Designing a minibinder against a bacterial group 1 truncated hemoglobin

Target sequence: MTTLFEKLGGKAAVNAAVDIFYAKVMADDKINYLFKNVDMPRQIAKQKAFLTYAFGGAPNYSGKNMREAHKHLKLTEEHFNAVAGHLKSTLEELSVPDDIQDEVMSIAASTHDDVLNL

Starting binder: QEYSEEEKEALLDLMFLMAILLTIMLFIYKAEEEGEGGREALEEIFERILEALEKQGNERDIRIFKKFVRKFEQ

This is the structural model for those sequences.
Amino acid sequence: MTTLFEKLGGKAAVNAAVDIFYAKVMADDKINYLFKNVDMPRQIAKQKAFLTYAFGGAPNYSGKNMREAHKHLKLTEEHFNAVAGHLKSTLEELSVPDDIQDEVMSIAASTHDDVLNL
Amino acid sequence: QEYSEEEKEALLDLMFLMAILLTIMLFIYKAEEEGEGGREALEEIFERILEALEKQGNERDIRIFKKFVRKFEQ
């Protein structure tokens, strides 16, 4: 009877986590200049729809809004560190235990070179 | 600036991937808090996430998410 979505805390939990994380990044003056022409409400809504499907809260996912393969993605060390810091702050705000936070941050760090194209 | 578009897209993509990781770990935390084995349900979650990423068609996101999966299984 208990679904994955219900175990997560349903739509409210997904929405809260996404809203907290995105708000922290969007408030960061070191990087938020990149969002001047971005429809962030739409970006956030796409994130929430994706996660709601992934955890079983929706029966279908229409993923027609595709991001094409990108040869010229340029992420800096500063951008990575800022986003990773906001990820950690989000986990703290959600009262996630320290050992789980450490696991999250280790997994995020493992993608560092792939994300920076090193 | 001449790199703003590439930097913007890279940053948005990183945020997208990190929110996935955040939500997986929140699921594990909530399931363990209630005494239910959250990690045992991860295979189904991973399959659904991969399916959705493939529908989006972003090969880079698929490769990075597969690295997430490998780290969870270690």

All structures and binding effects here are computed predictions, not measurements.

1. What does Y29→W/A52→G/Q56→M/R60→F do to the starting binder, whose Y29 lies against target V96, P97 and I100, while Q56 and R60 hydrogen-bond to target Y61 and V115? The step is expected to enhance affinity and becomes the template, the design that further changes build on. W29 also reaches target S95, and M56 and F60 keep their partners through nonpolar contact. Added hydrophobic surface may help, though no change is tested alone.

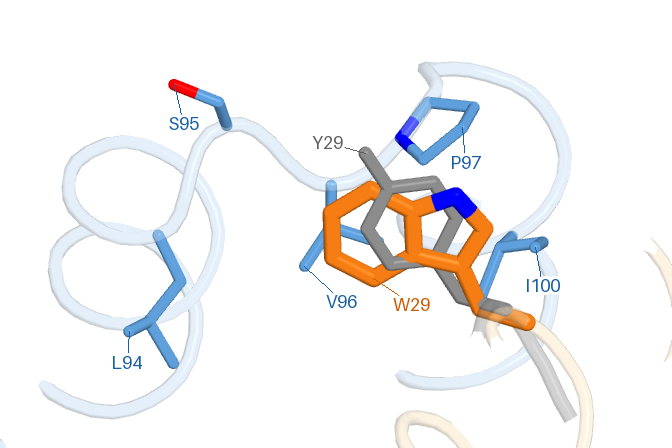
Y29→W beside target S95, V96, P97 and I100, with the old side chain gray, the new one orange and target residues blue. In every panel, a dashed line is a polar contact in that particular model; a bond that most other predictions lack is treated as absent in the text.

2. Binder I20 and I49 touch target F50, and M25 meets target I100, E103 and V104. How does I20→F/M25→Y/I45→V/I49→L fare? It is predicted to bind far worse. Y25 adds a hydrogen bond to target E103 and F20 reaches target L51, but binder R48 loses backbone hydrogen bonds. The larger rings may shift the helices.

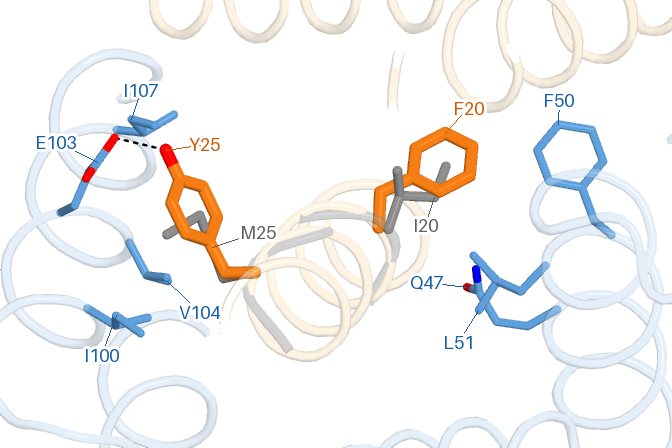
M25→Y and I20→F near target F50, L51, I100, E103 and V104.

3. What follows from A31→E/A41→S/I49→Y/E59→D, where only I49, resting on target F50, has substantial contact? The variant underperforms badly in silico. Y49 spreads across target F50, L51, A54 and F55, while binder L12, I24 and L26 lose contacts. The ring may be too bulky here.

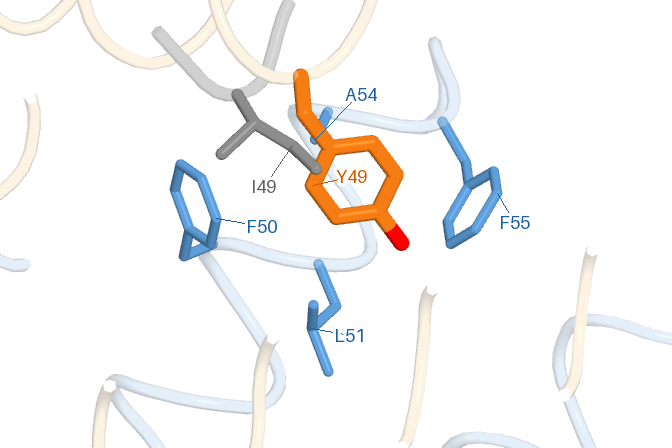
I49→Y with target F50, L51, A54 and F55.

4. Binder A19 faces target F21 and Q47, F60 touches target L73 and V115, and K67 pairs with target D114. What is the effect of A19→R/L26→I/F60→L/K67→R? It is expected to reduce affinity sharply. R19 hydrogen-bonds to target Q47 but puts a charge among target V18, F21 and Y22, which is probably costly. L60 also loses target V115.

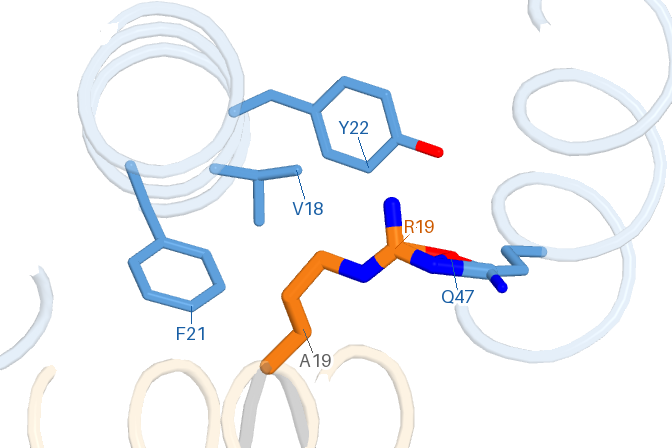
A19→R among target V18, F21, Y22 and Q47.

5. How does E7→L/F16→L/E51→Y/I64→V compare, given that E7 grazes target L34, K74 and L75, F16 contacts target Q47 and F50, and I64 meets target T111 and D114? It is predicted to bind about as well, and the template stays. L7 sits more firmly on the same neighbors, while L16 loses target F50 and V64 loses target D114. Gains and losses may cancel.

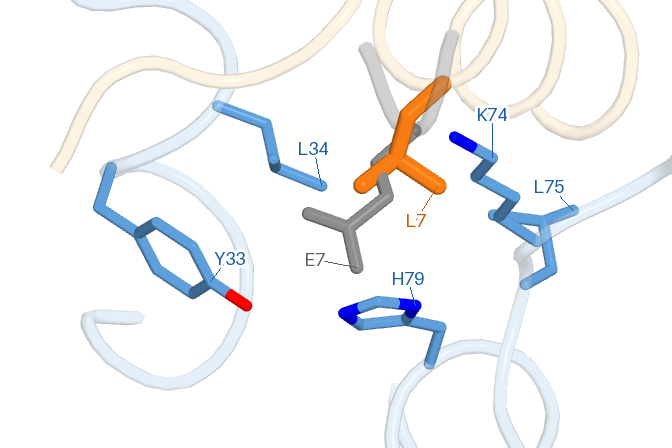
E7→L beside target L34, K74 and L75.

6. Binder L21 sits against target V104, I107 and A108, and F16 against target Q47 and F50. What happens with F16→Y/L21→K/K30→Y/N58→L? The step is computed to be strongly unfavorable. The model cannot place this binder reliably, so its contacts are unknown. A lysine facing a hydrophobic patch is a plausible cause.

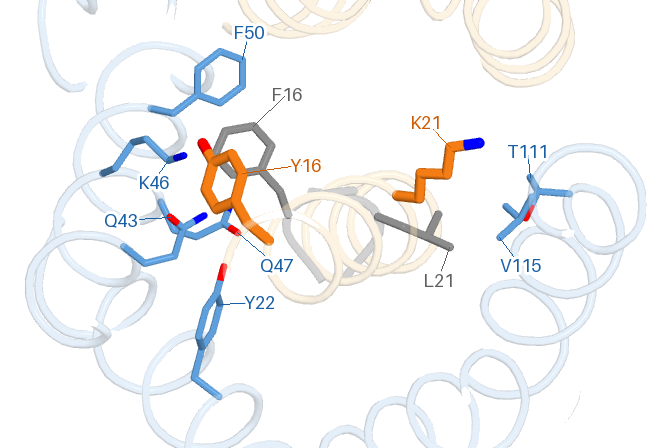
F16→Y and L21→K, laid onto the template's pose, near target Q47, F50, T111 and V115.

7. What about E7→D/E9→K/L21→I/I24→L, which keeps position 21 hydrophobic and alters I24, a neighbor of target F55? This is predicted to be very damaging. K9 gains a salt bridge to target E68, but I21 retains only target I107 and L24 hardly reaches target F55. Leucine's shape may matter at position 21, as well as its hydrophobicity.

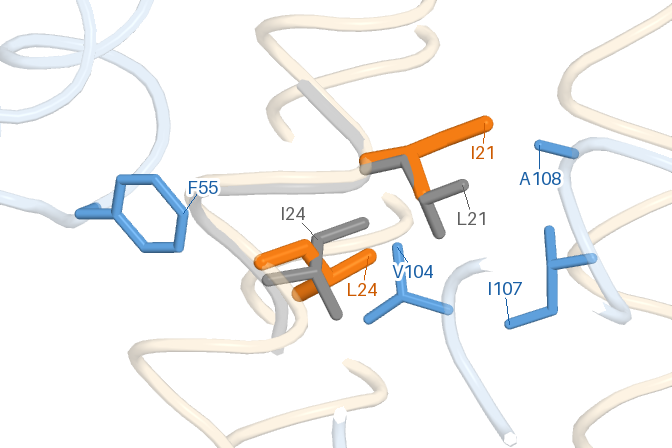
L21→I and I24→L with target F55, V104, I107 and A108.

8. Binder M15 touches target Y22, V25 and F35, T23 meets target L51 and F55, and W29 covers target S95 to P97 and I100. How does M15→T/T23→V/W29→E/F72→L perform? It is predicted to be tolerated, with no clear gain, and is not kept. T15 contacts target F21 and Y22, V23 adds target V14, and E29 keeps only target I100. Tryptophan thus appears dispensable, at least in this combination.

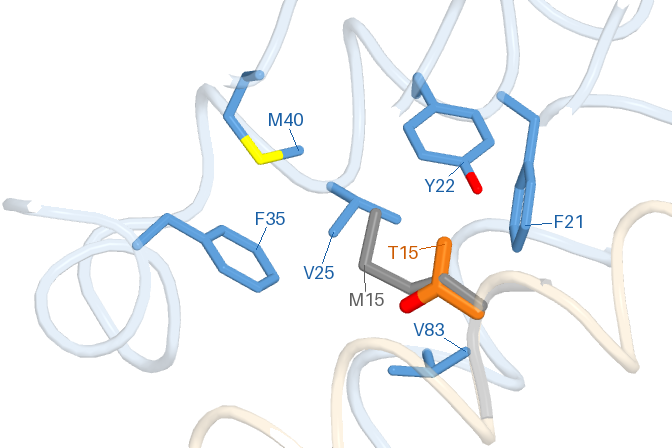
M15→T near target F21, Y22, V25 and F35.

9. What comes of A10→I/L21→S/W29→L/I64→T, where A10 sits against target L73 and L75 and L21 against target V104, I107 and A108? The variant is predicted to bind much worse, and its placement is too uncertain to assign contacts. Serine probably leaves the patch facing position 21 uncovered, though isoleucine could also crowd position 10.

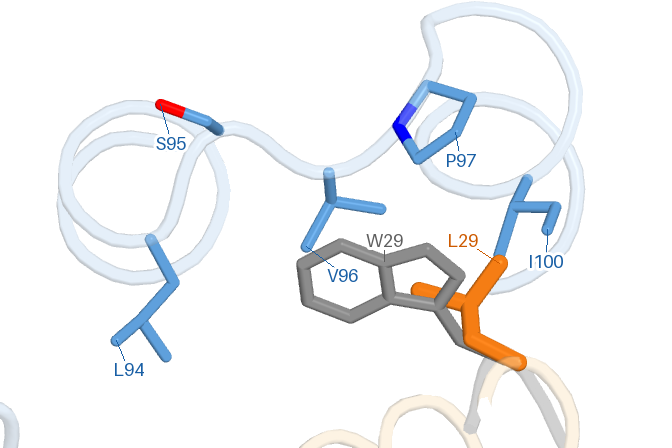
W29→L by target L94, S95, V96, P97 and I100.

10. Binder E7 brushes target K74, K8 touches target V38, and L11 lies among target I31, L34, F35 and L75. What does E7→Q/K8→Q/L11→M/I28→V do? It outperforms the template in silico and replaces it. Q7 and Q8 hydrogen-bond to the backbone of target K74 and L34, respectively, and M11 extends to target H79 and V83. Polar anchors beside a better-filled pocket may explain the gain together.

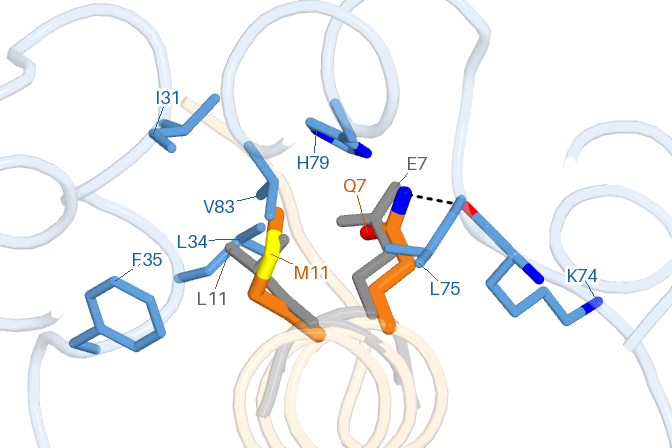
L11→M and E7→Q with target I31, L34, F35, K74, H79 and V83.

11. How does E5→D/Q7→N/L14→Q/R48→S fare, when L14 nestles among target L75, F80, V83 and V115 and R48 bonds to the backbone of target Y53, A54 and A58? It is expected to reduce affinity. The shorter N7 and S48 lose their hydrogen bonds, and Q14 loses target F80 while bringing a polar group into a hydrophobic pocket. Any of these could contribute.

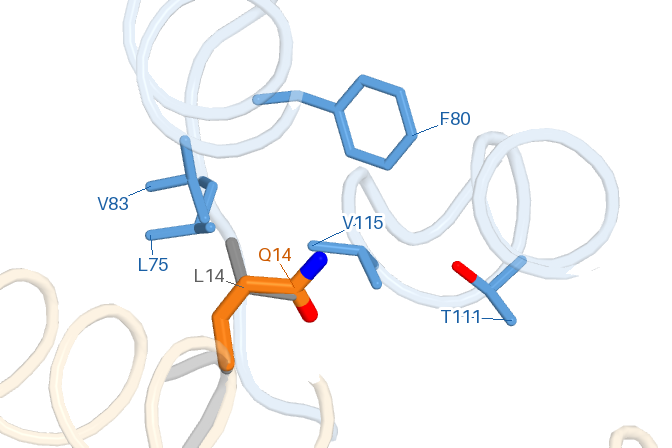
L14→Q among target L75, F80, V83 and V115.

12. Binder T23 contacts target V14, L51 and F55, and E51 hydrogen-bonds to target Y53. What is the result of E9→Q/T23→P/E51→K/K67→R? The step is computed to be unfavorable. K51 loses that bond and P23 keeps its neighbors, but binder L12, M18 and L22 shed some contacts. Proline probably distorts the first helix.

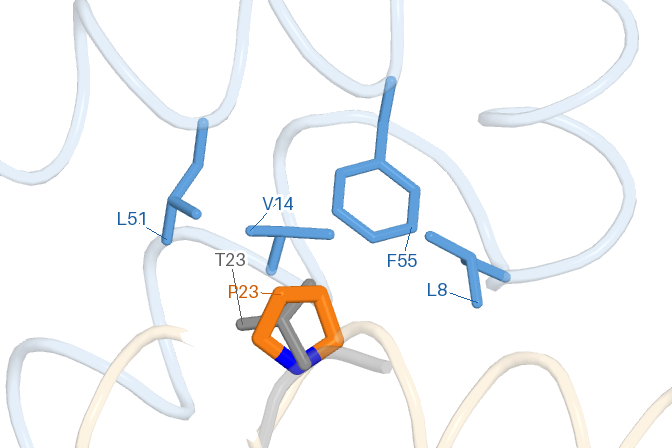
T23→P with target L8, V14, L51 and F55.

13. What happens under E34→K/E36→I/E51→A/R63→M, given that E36 and R63 form salt bridges with target K7 and D114? Predicted affinity is essentially unchanged, so the template stands. Both bridges and the bond to target Y53 disappear, while K34 and I36 touch target L8 and L4. These polar links seem replaceable.

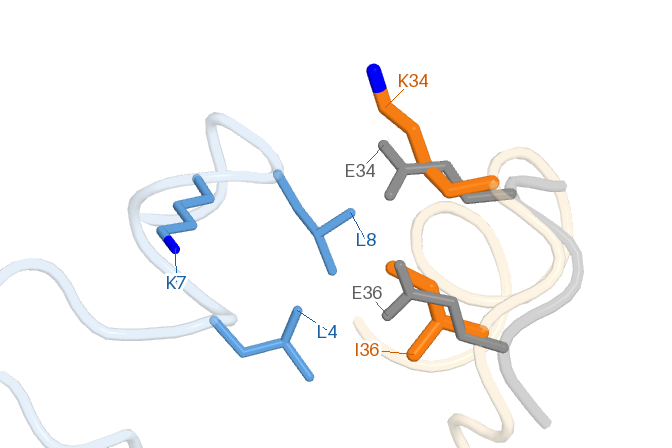
E36→I and E34→K near target L4, K7 and L8.

14. Binder T23 touches target V14, L51 and F55, while I64 and K67 both meet target D114. How does E6→D/T23→V/I64→V/K67→Q compare? It is computed to be about neutral and is set aside. V23 keeps the same partners, V64 rests on target T111, and Q67 trades its salt bridge for a hydrogen bond to target S110. Pairing with that aspartate again looks optional.

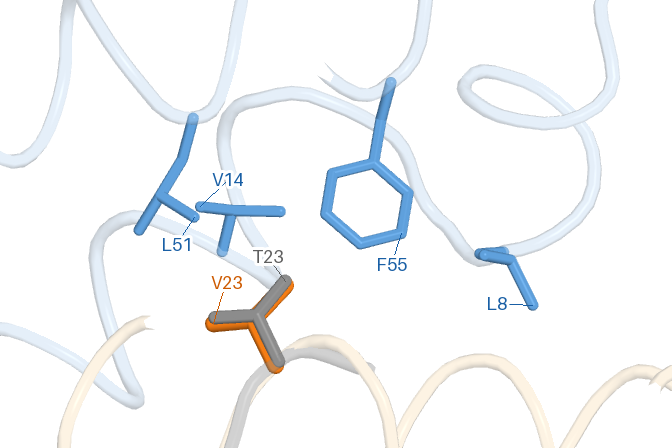
T23→V beside target L8, V14, L51 and F55.

15. What does E2→K/M15→L/L21→Y/G52→Y bring, with L21 on target V104, I107 and A108 and G52 just skimming target F50 and Y61? It underperforms in silico. L15 widens its contacts and Y52 bonds to the backbone of target G63 and N65, but Y21 leaves its patch and only grazes target T111. That loss probably outweighs the additions.

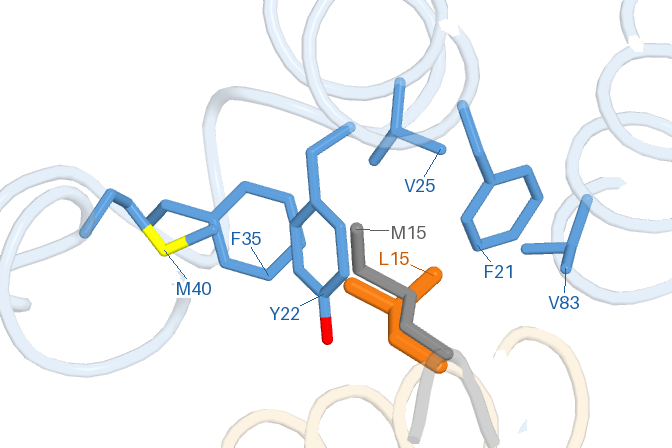
M15→L among target F21, Y22, V25, F35 and V83.

16. Binder Q8 bonds to the backbone of target L34 and touches target V38, while E9 rests on target H70. What follows from E2→K/Q8→N/E9→S/I24→L? The variant is predicted to bind worse. N8 keeps the bond and S9 forms one with target H70, but N8 leaves target V38, and binder Q1, Y3 and Q7 lose contacts. The binder's N-terminal end may sit less snugly.

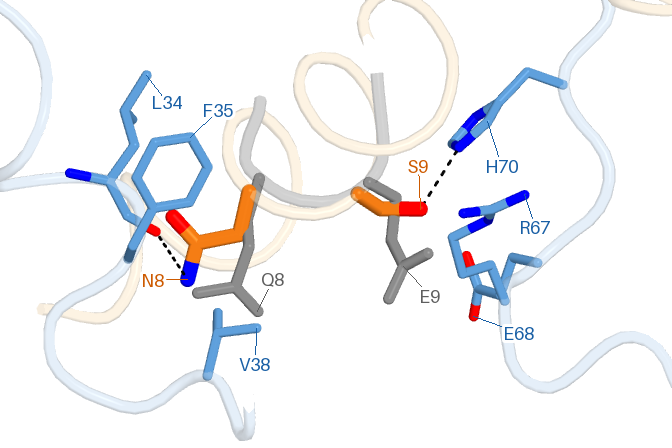
Q8→N and E9→S near target L34, V38 and H70.

17. How does Y3→P/I49→L/L53→Y/F72→I fare, where Y3 touches target Y33 and L34, I49 and L53 meet target F50, and F72 lies on target E103 and I107? It is predicted to be damaging. P3, L49 and Y53 keep their partners, but I72 makes only glancing contact and binder R39 loses its salt bridge to target E103. That bridge also vanishes in the tolerated step 8, so the cause is unclear.

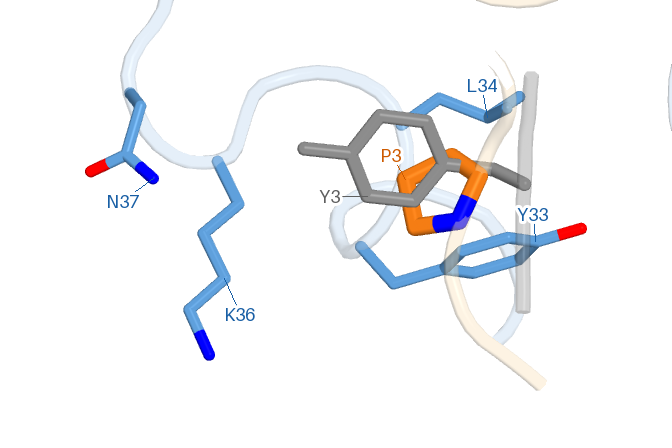
Y3→P beside target Y33 and L34.

The best design comes from step 10 and carries Y29→W/A52→G/Q56→M/R60→F together with E7→Q/K8→Q/L11→M/I28→V. It is predicted to bind better than the starting binder, with a confidently modeled interface.

Final binder: QEYSEEQQEAMLDLMFLMAILLTIMLFVWKAEEEGEGGREALEEIFERILEGLEKMGNEFDIRIFKKFVRKFEQ

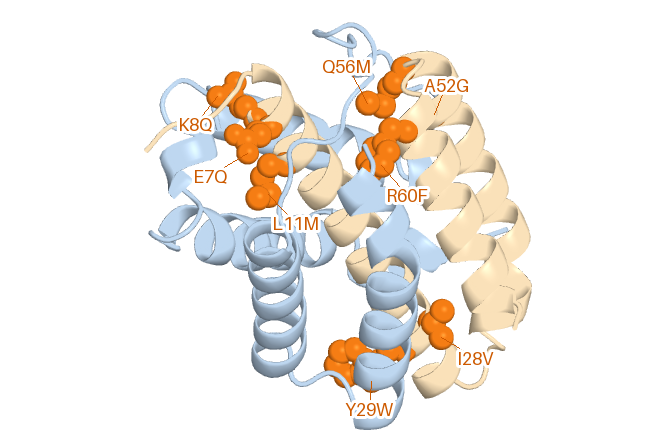
The final complex, with the target pale blue, the binder pale orange and side chains that differ from the start as orange spheres.

The predictions favor a largely hydrophobic first helix. Binder M11 and L14 fill the region around target F35, L75, F80 and V83, while M18 and L22 cover target L87. Leucine is favored at position 21, facing target V104, I107 and A108, since every variant replacing it fares worse, although always alongside other changes. Position 19 appears to suit a small side chain, and position 23 accepts threonine or valine.

Around this core, the models favor glutamines at binder positions 7 and 8 and arginine at 48, all reaching the target's backbone, with I49 and M56 on target F50 and F60 on target V115. The salt bridges to target K7 and D114 seem negotiable. The predictions argue against charged or polar groups at binder positions 14, 19 and 21, proline within the first helix, and bulky rings at positions 20, 25 and 49, even when they add contacts.